The target is a HEAT repeat domain-containing protein from Dictyoglomus.

Target sequence: MRNELVEVFVKYGKSIIPILIERLKEEDLEIKSSTIIALGRIGDKSVVPHIVEVLNNHEELAVVCAGALAKIGDKSALCQTSYNIRIKFYRTSFYARKDKKAS

Starting nanobody (VHH) binder, numbered sequentially along its chain: DVQLVESGGGVVQPGGSLRLSCVASGYTSSDYFMGWYRQAPGKEREKVAHIVRGGFTRYADSAKGRFTISRDESKNTVYLQMNSLRPEDTAAYYCRAFNLEYAYYYWGQGTLVTVSS

The two are predicted to dock like this:
């Protein structure tokens, strides 16, 4: 099922951003996810700090946050996101095993 | 396209247990939240539990301590183990999938649970 609310948000564009930032405060993870998807599609760099905050506080949303940040195209936020994701996976040793052995 | 088929509903006495299953098809794994909702006669549909990638689970207050959501990725199946059932748990139970890439969502057709006193 297509999410018609997200399509409406994207149609309004930048003008809906203050409402979407408030919507990010909802506890429901589907509401947070749909909001992040809409913000990514709108593509305004002003929302990047808000998406990064969600990424840092909600590991289960890391993939959707990274996708939205990639669509916005803010390279400094993508680097920070990749670093934070790598830090969180470092304990499983999957991230560092083969590369460190070669050095 | 995702299809969800619930099963495992039935009639049980208070204090009994049931295990609901939701088999997902037409999708290759991982990018979905999966959850259970229920709707009692004359009431609005309410969330019971959900499970996300990485095994994170959340429960409604009415379900905590009695119900357990779990997933078998090899069978593309989500379960709801319902213990210590009460008459107020009587409802149609629905599986829901939420796609994290596009915010698409899907409902199953439901399975009936009746807890008779």
């Amino acid at each position: 099922m297509r999410n018609e609310l997200v399509e409406v948000f994207v149609k309004y564009g930048k003008s809906i951003i203050p409402i979407l930032i408030e919507r990010l405060k909802e506890e429901d993870l589907e509401i947070k996810s749909s909001t992040i998807i809409a913000l990514g599609r709108i593509g305004d760099k002003s929302v990047v700090p808000h998406i990064v905050e969600v990424l840092n506080n909600h590991e289960e949303l890391a993939v959707v946050c990274a996708g939205a940040l990639a669509k916005i195209g803010d390279k400094s936020a993508l680097c920070q996101t990749s670093y934070n994701i790598r830090i969180k996976f470092y304990r499983t040793s999957f991230y560092a095993r083969k590369d460190k052995k070669a050095s | 396209d995702v299809q969800l088929v619930e099963s495992g509903g039935g009639v049980v006495q208070p204090g009994g247990s049931l295990r609901l299953s939701c088999v997902a098809s037409g999708y290759t794994s991982s990018d979905y939240f999966m959850g259970w909702y229920r709707q009692a006669p004359g009431k609005e549909r309410e969330k019971v539990a959900h499970i996300v990638r990485g095994g994170f689970t959340r429960y409604a207050d009415s379900a905590k301590g009695r119900f357990t959501i779990s997933r078998d990725e090899s069978k593309n199946t989500v379960y709801l183990q319902m213990n210590s059932l009460r008459p107020e748990d009587t409802a149609a139970y629905y599986c829901r999938a939420f796609n994290l890439e596009y915010a698409y969502y899907y409902w199953g057709q439901g399975t009936l649970v009746t807890v008779s006193s």

All structures and binding outcomes here are computed predictions, not measurements.

What does A103V, in the binder's CDR3, do? Predicted binding is much weaker than for the starting design. Binder A103 rests against target N3 and S34 and hydrogen-bonds to N3 through its backbone, while the valine variant cannot be placed reliably. The branched side chain may be too bulky for this spot, and the starting design remains the running best.

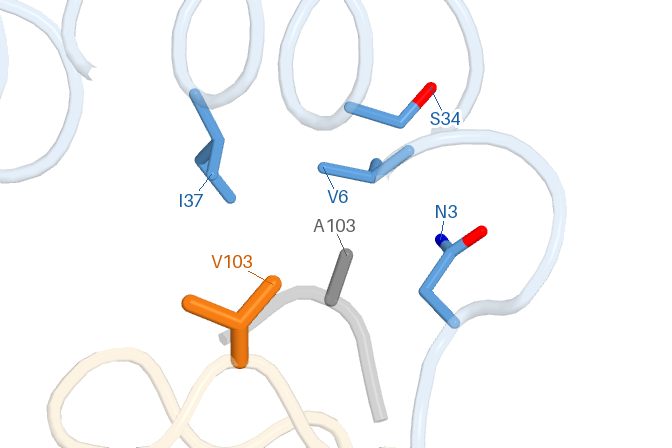
A103V near target N3, V6, S34 and I37, with the old side chain gray, the new one orange and target residues blue. Each close-up shows one of several predicted models, with close polar atoms joined by dashes; the description keeps to bonds found in a majority of the models.

How does H50G+V52Y+Y102W+Y106G, spanning CDR2 and CDR3, fare? It scores far below the running best. Binder V52 originally lies against target E60, while the other three only graze the target. With no dependable pose for the variant, crowding by the larger rings and loosening by the glycines are both possible causes.

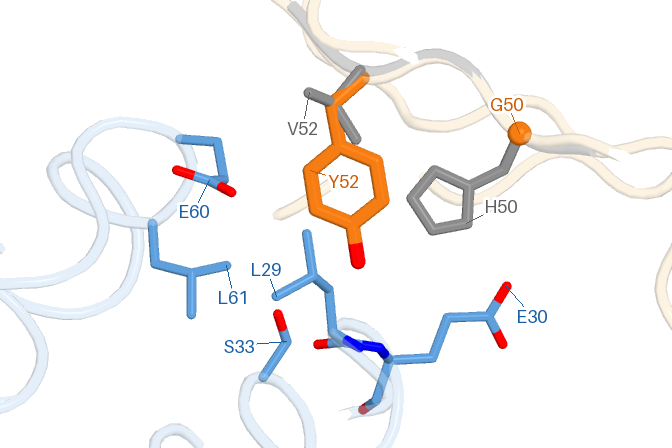
V52Y and H50G overlaid on the earlier pose, with target L29, E30, S33, E60 and L61.

What follows from F33L+R58T+A103H+Y104L, which touches all three CDRs? It is expected to reduce affinity sharply. Binder F33 covers target L29, E30 and L61, and binder R58 forms a salt bridge with target E60, which threonine cannot do. The set also enlarges position 103 and removes the ring lying on target R2. No clear pose emerges, and no single edit can be blamed.

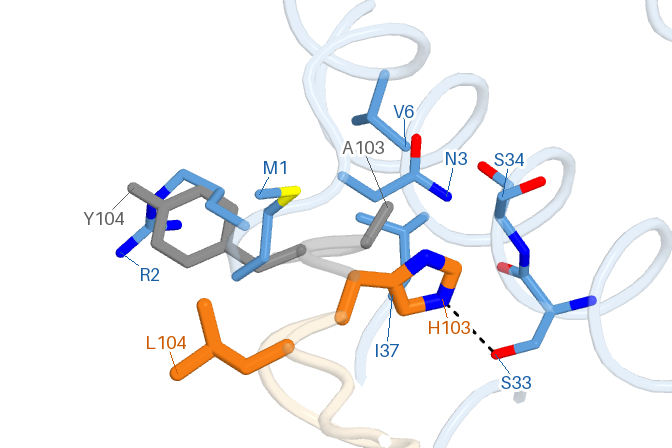
A103H and Y104L beside target M1, R2, N3 and S34.

What about F33W+F56H+L100T+Y105I? Predicted binding is weaker. In the running best, F56 of the binder's CDR2 leans on target E60, binder L100 skims the surface, and binder Y105 pairs backbone to backbone with target M1. These edits and the larger ring at 33 could disturb several patches, but the variant's placement is too uncertain to say which.

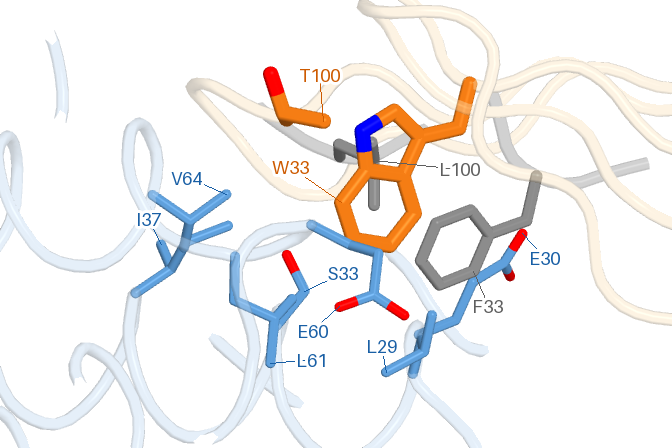
F33W and L100T among target L29, E30, S33, L61 and V64.

How do the aromatic swaps F56Y+Y104F compare? They score below the running best. A hydroxyl is added to the binder ring on target E60 and removed from the one on target R2. The variant has no trustworthy pose, so contacts do not explain why such modest changes matter.

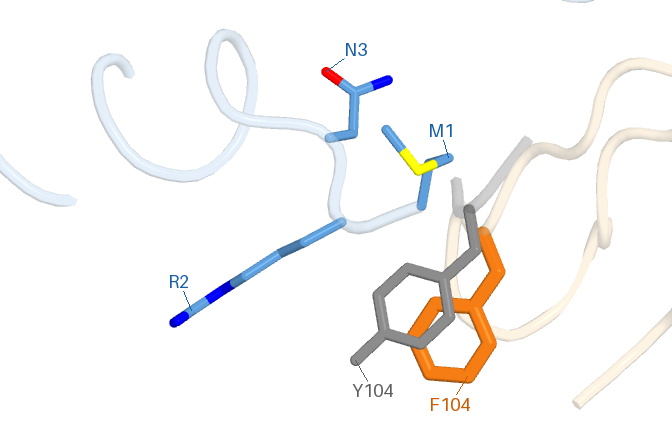
Y104F overlaid on the earlier pose, with target M1, R2 and N3.

What happens with Y105L+Y106V, at the end of CDR3? Predicted binding is far weaker. Binder Y105 both packs and hydrogen-bonds with target M1, which binder Y106 only brushes. Leucine could make the same backbone bond, yet no convincing complex results, so the rings may help to hold this stretch in position.

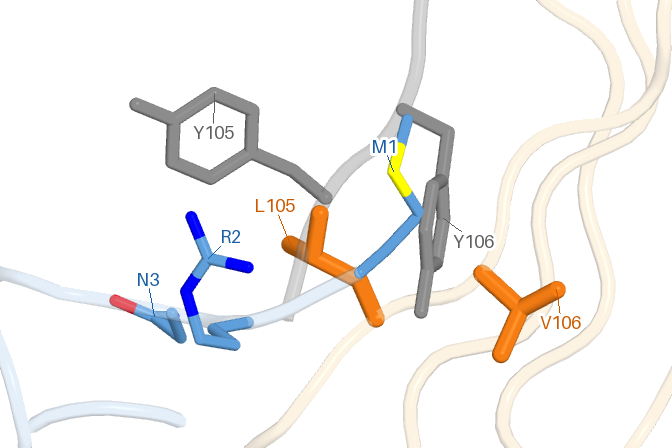
Y105L and Y106V next to target M1, R2 and N3.

And R96A alone, at the base of CDR3? It is expected to reduce affinity greatly. Binder R96 lies along target E30 and forms a salt bridge with it. Alanine has neither the reach nor the charge, and the variant cannot be placed with confidence. Because the edit stands alone, it suggests that this charge pair anchors the interface.

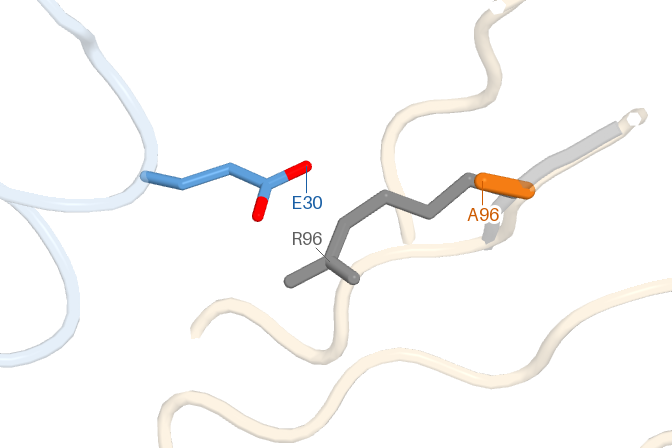
R96A overlaid on the earlier pose, with target E30.

Where does F33W+F98P+Y102W+Y104L land? It scores far below the running best. Binder F98 sits on target E30 and S33, both in a helix. Proline removes that aromatic surface and constrains the backbone, a plausible cost, but three accompanying edits and an unresolved pose leave the cause open.

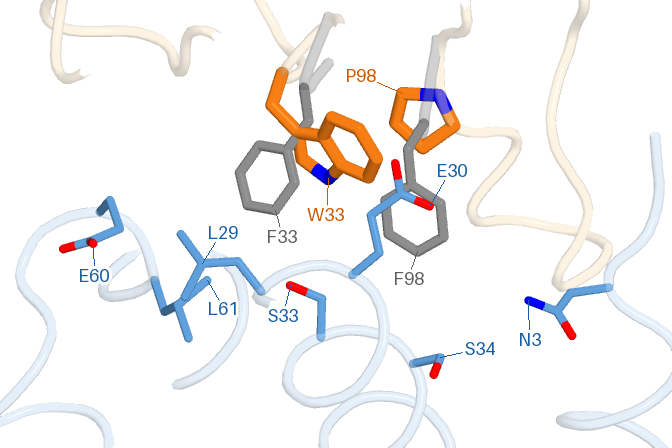
F33W and F98P overlaid on the earlier pose, with target L29, E30, S33 and L61.

What does Y102T do in the middle of CDR3? Predicted binding is stronger, and this becomes the running best. Threonine, like tyrosine, only grazes target I37. Elsewhere, binder F56 gains contact with target E59, and the binder's framework residue K47 loses its salt bridge to target D28. Local contacts do not explain the gain, though a smaller residue may let the loop settle differently.

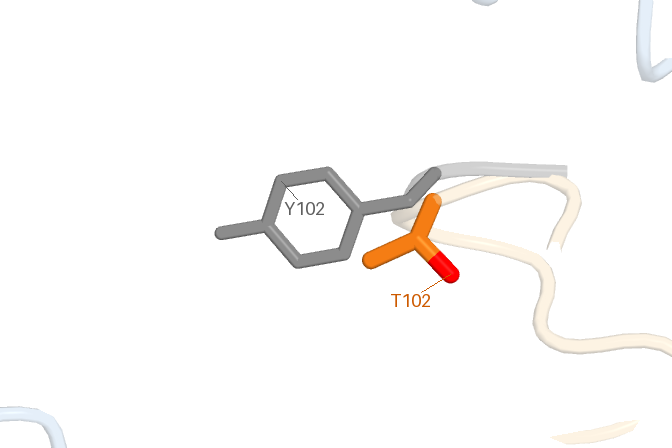
Y102T with the old binder overlaid on the new pose and no target residue close enough to draw.

With Y102T carried forward, how does Y104I+Y106I fare? It scores far below the running best. Binder Y104 now rests on target M1 and R2 and hydrogen-bonds to R2, while binder Y106 remains peripheral. Isoleucine offers no ring or hydroxyl, and its branching may suit the loop poorly, although there is no reliable pose to check.

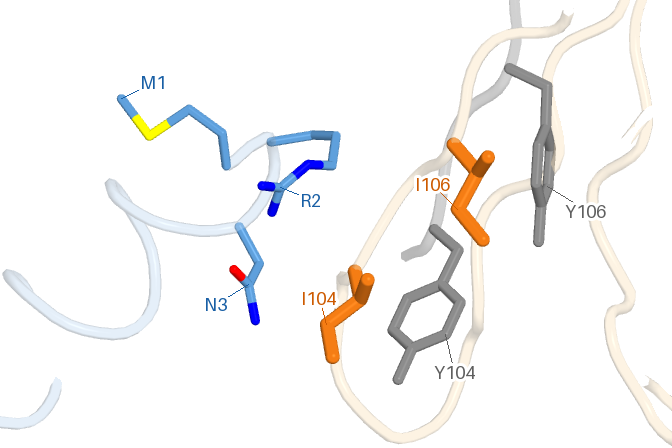
Y104I and Y106I beside target M1, R2 and N3.

What comes of F98L+Y104R, both in CDR3? The pair is expected to reduce affinity substantially. It removes one binder ring from target E30, S33 and S34 and another from target M1 and R2. The resulting complex is uncertain, and this round cannot separate the two effects.

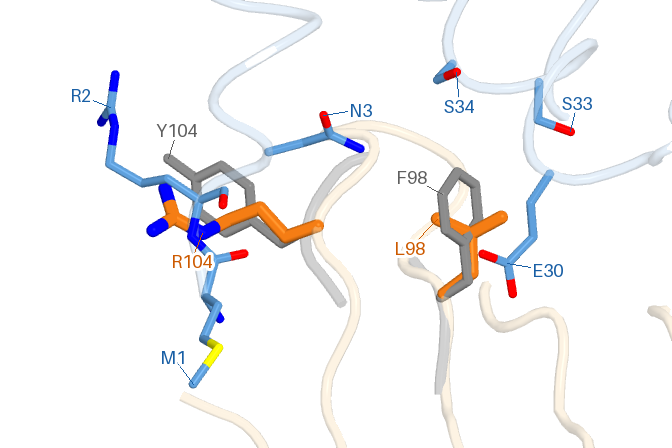
F98L and Y104R overlaid on the earlier pose, with target M1, R2, E30, S33 and S34.

What if the pair is F33L+Y104R, in CDR1 and CDR3? It scores above the running best, and both edits are kept. Binder L33 only brushes target L29 and E30, where phenylalanine packed, and binder R104 retains contact with target M1 but not R2.

The binder also shifts. Its L100 gains a backbone hydrogen bond to target S33 and its E101 meets target V63, while its F56 eases off target E59 and E60 and its R58 loses the salt bridge to E60. The gain may come from this new seating. Both edits appeared earlier in losing sets, which casts suspicion on their companions there, especially F98L.

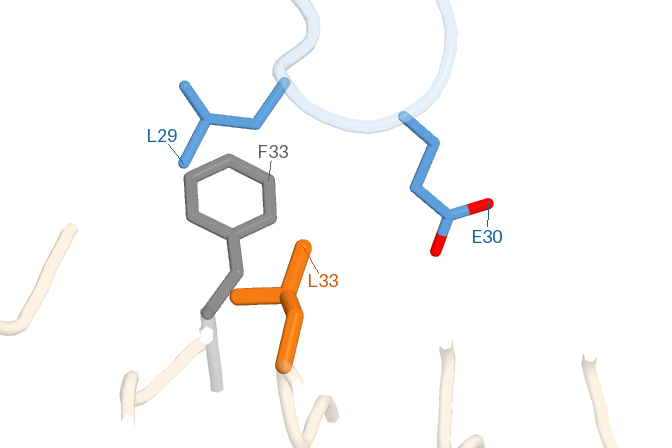
F33L next to target L29 and E30.

How does G55R+L100A, in CDR2 and CDR3, compare? Predicted binding is much weaker. Binder L100 packs against target L61 and bonds to target S33, whereas alanine does neither and merely skims target I37 and V64. Binder R55 hardly reaches target E59. The pose moves, returning binder F56 to target E59 and E60 and pulling binder E101 off target V63. Alanine may be too small to hold the loop in place.

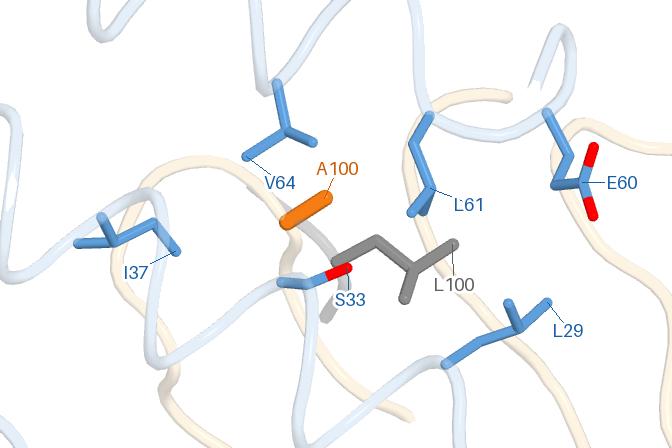
L100A among target S33, I37, L61 and V64.

What about D31S+R53Y+F56Y+L100F? It scores far below the running best. Binder position 31 stays out of contact, Y53 grazes target T92, and binder Y56 lies on target E59, E60 and T92, hydrogen-bonding to E59. Binder F100 touches target S33 and L61, but the shifted pose loses the backbone bond to S33 and binder E101's contact with target V63. The added CDR2 contacts apparently do not make up for those losses.

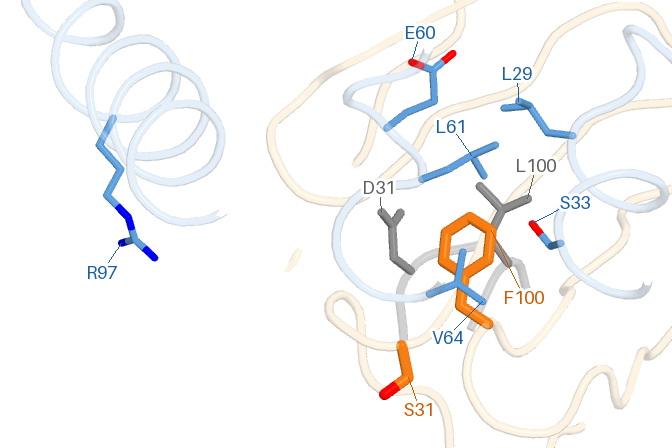
L100F and D31S with target S33, L61, V64 and R97.

What is the effect of G55Y+L100Y? It is expected to reduce affinity markedly. Binder Y55 scarcely reaches target K88, and binder Y100 lies on target S33 and V64 without the backbone bond. Again the pose shifts, with binder F56 on target E59 and E60 and binder E101 off target V63. A ring at 100 may not fit the preferred seating, though no variant tests it alone.

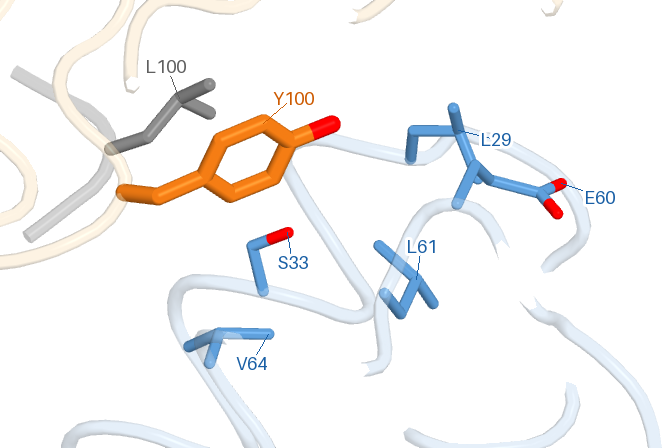
L100Y near target S33, L61 and V64.

Where does F98Y+L100I fall? It scores about level with the running best and is not adopted. Binder Y98 stays on target E30 and S33, adding hydrogen bonds to S33 and to the backbone of target E30 and S34. Binder I100 keeps the backbone bond to S33 and packs against target V64 instead of L61. Similar shapes seem tolerated, and the new bonds may only repay the cost of taking a hydroxyl out of water.

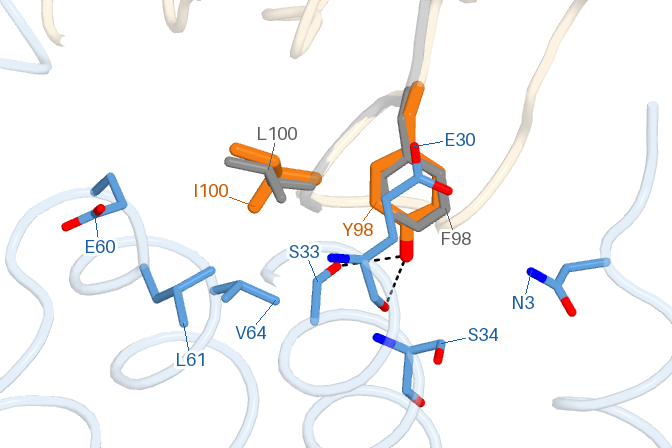
L100I and F98Y with target E30, S33, S34, L61 and V64.

How does L33F+F56W+F98T+T102S turn out? Predicted binding is far weaker. Of the four binder residues replaced, only F98 is firmly engaged, on target E30 and S33. Losing its ring would fit the earlier proline and leucine results, but the variant has no credible pose and the other edits may contribute.

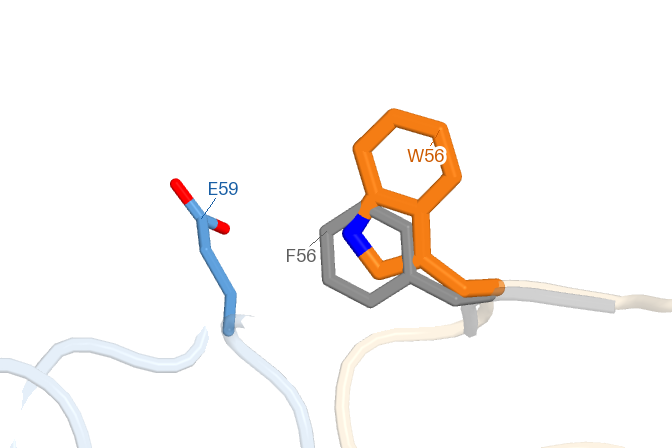
F56W overlaid on the earlier pose, with target E59.

What happens with R58K+A103R+R104W+Y105I? It scores far below the running best. Binder R58 now forms a salt bridge with target E27, and binder residues 103 to 105 hold target M1, N3 and S34. Lysine preserves the charge, but arginine at 103 may crowd a spot suited to alanine. The placement is too doubtful to confirm this.

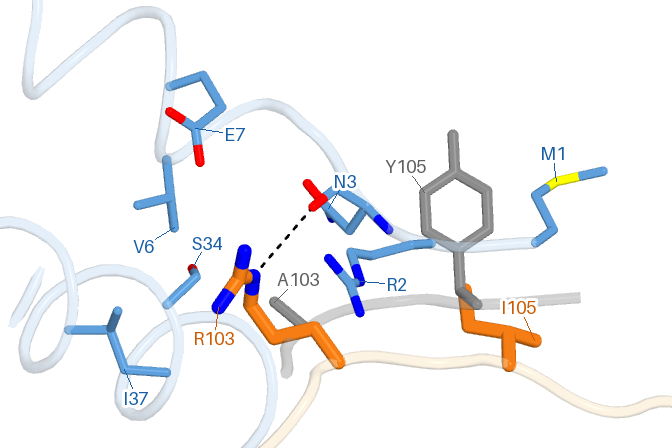
A103R and Y105I beside target M1, R2, N3 and S34.

What does T28S+V52L+G54S+E101D, across all three CDRs, do? It is expected to enhance affinity, and all four edits are kept. Binder L52 packs against target L29, whereas valine lay on target E60, plausibly a better match of hydrophobic surfaces. Binder D101 keeps the contact with target V63, binder S54 just grazes target K101, and binder S28 makes no steady contact. No edit can be credited alone.

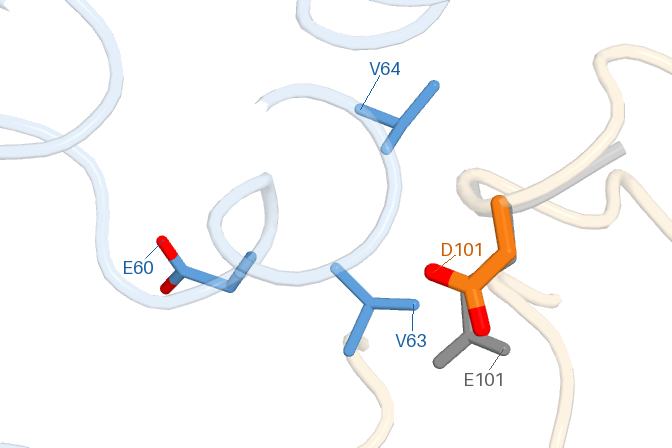
E101D near target E60, V63 and V64.

The overall best carries T28S+F33L+V52L+G54S+E101D+Y102T+Y104R. It scores far above the starting design, and its interface is predicted with moderate confidence.

Final binder sequence: DVQLVESGGGVVQPGGSLRLSCVASGYSSSDYLMGWYRQAPGKEREKVAHILRSGFTRYADSAKGRFTISRDESKNTVYLQMNSLRPEDTAAYYCRAFNLDTARYYWGQGTLVTVSS

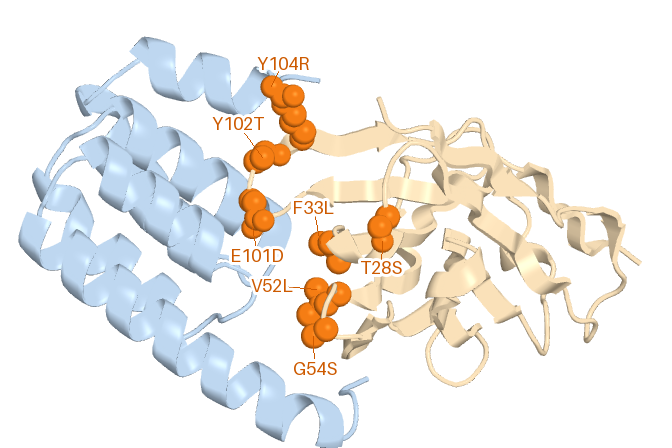
The whole final complex, with the target pale blue, the binder pale orange and side chains that differ from the start as orange spheres.

For this target, the predictions favor an interface carried mainly by CDR3. They favor arginine at binder position 96 to pair with target E30, and an aromatic ring at 98 over target E30 and S33. Position 100 suits leucine, or perhaps isoleucine, near target L61 and V64, with its backbone bonded to target S33. Position 101 stays against target V63, threonine is preferred to tyrosine at 102, and a small alanine at 103 fits against target N3 and S34. Binder R104 and Y105 cover target M1 and N3 in the final model.

Around this core, the favored design sets binder L33 on target E30 and binder L52 on target L29, while binder K47 and R58 offer positive charges to target D28 and E27, respectively.

The clearest things to avoid are stripping the arginine from 96 and enlarging 103, each tested by a single edit. With less certainty, since they came in combinations, the predictions also disfavor losing the ring at 98 or 105, putting alanine or an aromatic residue at 100, and gaining CDR2 contacts at the expense of CDR3's hold.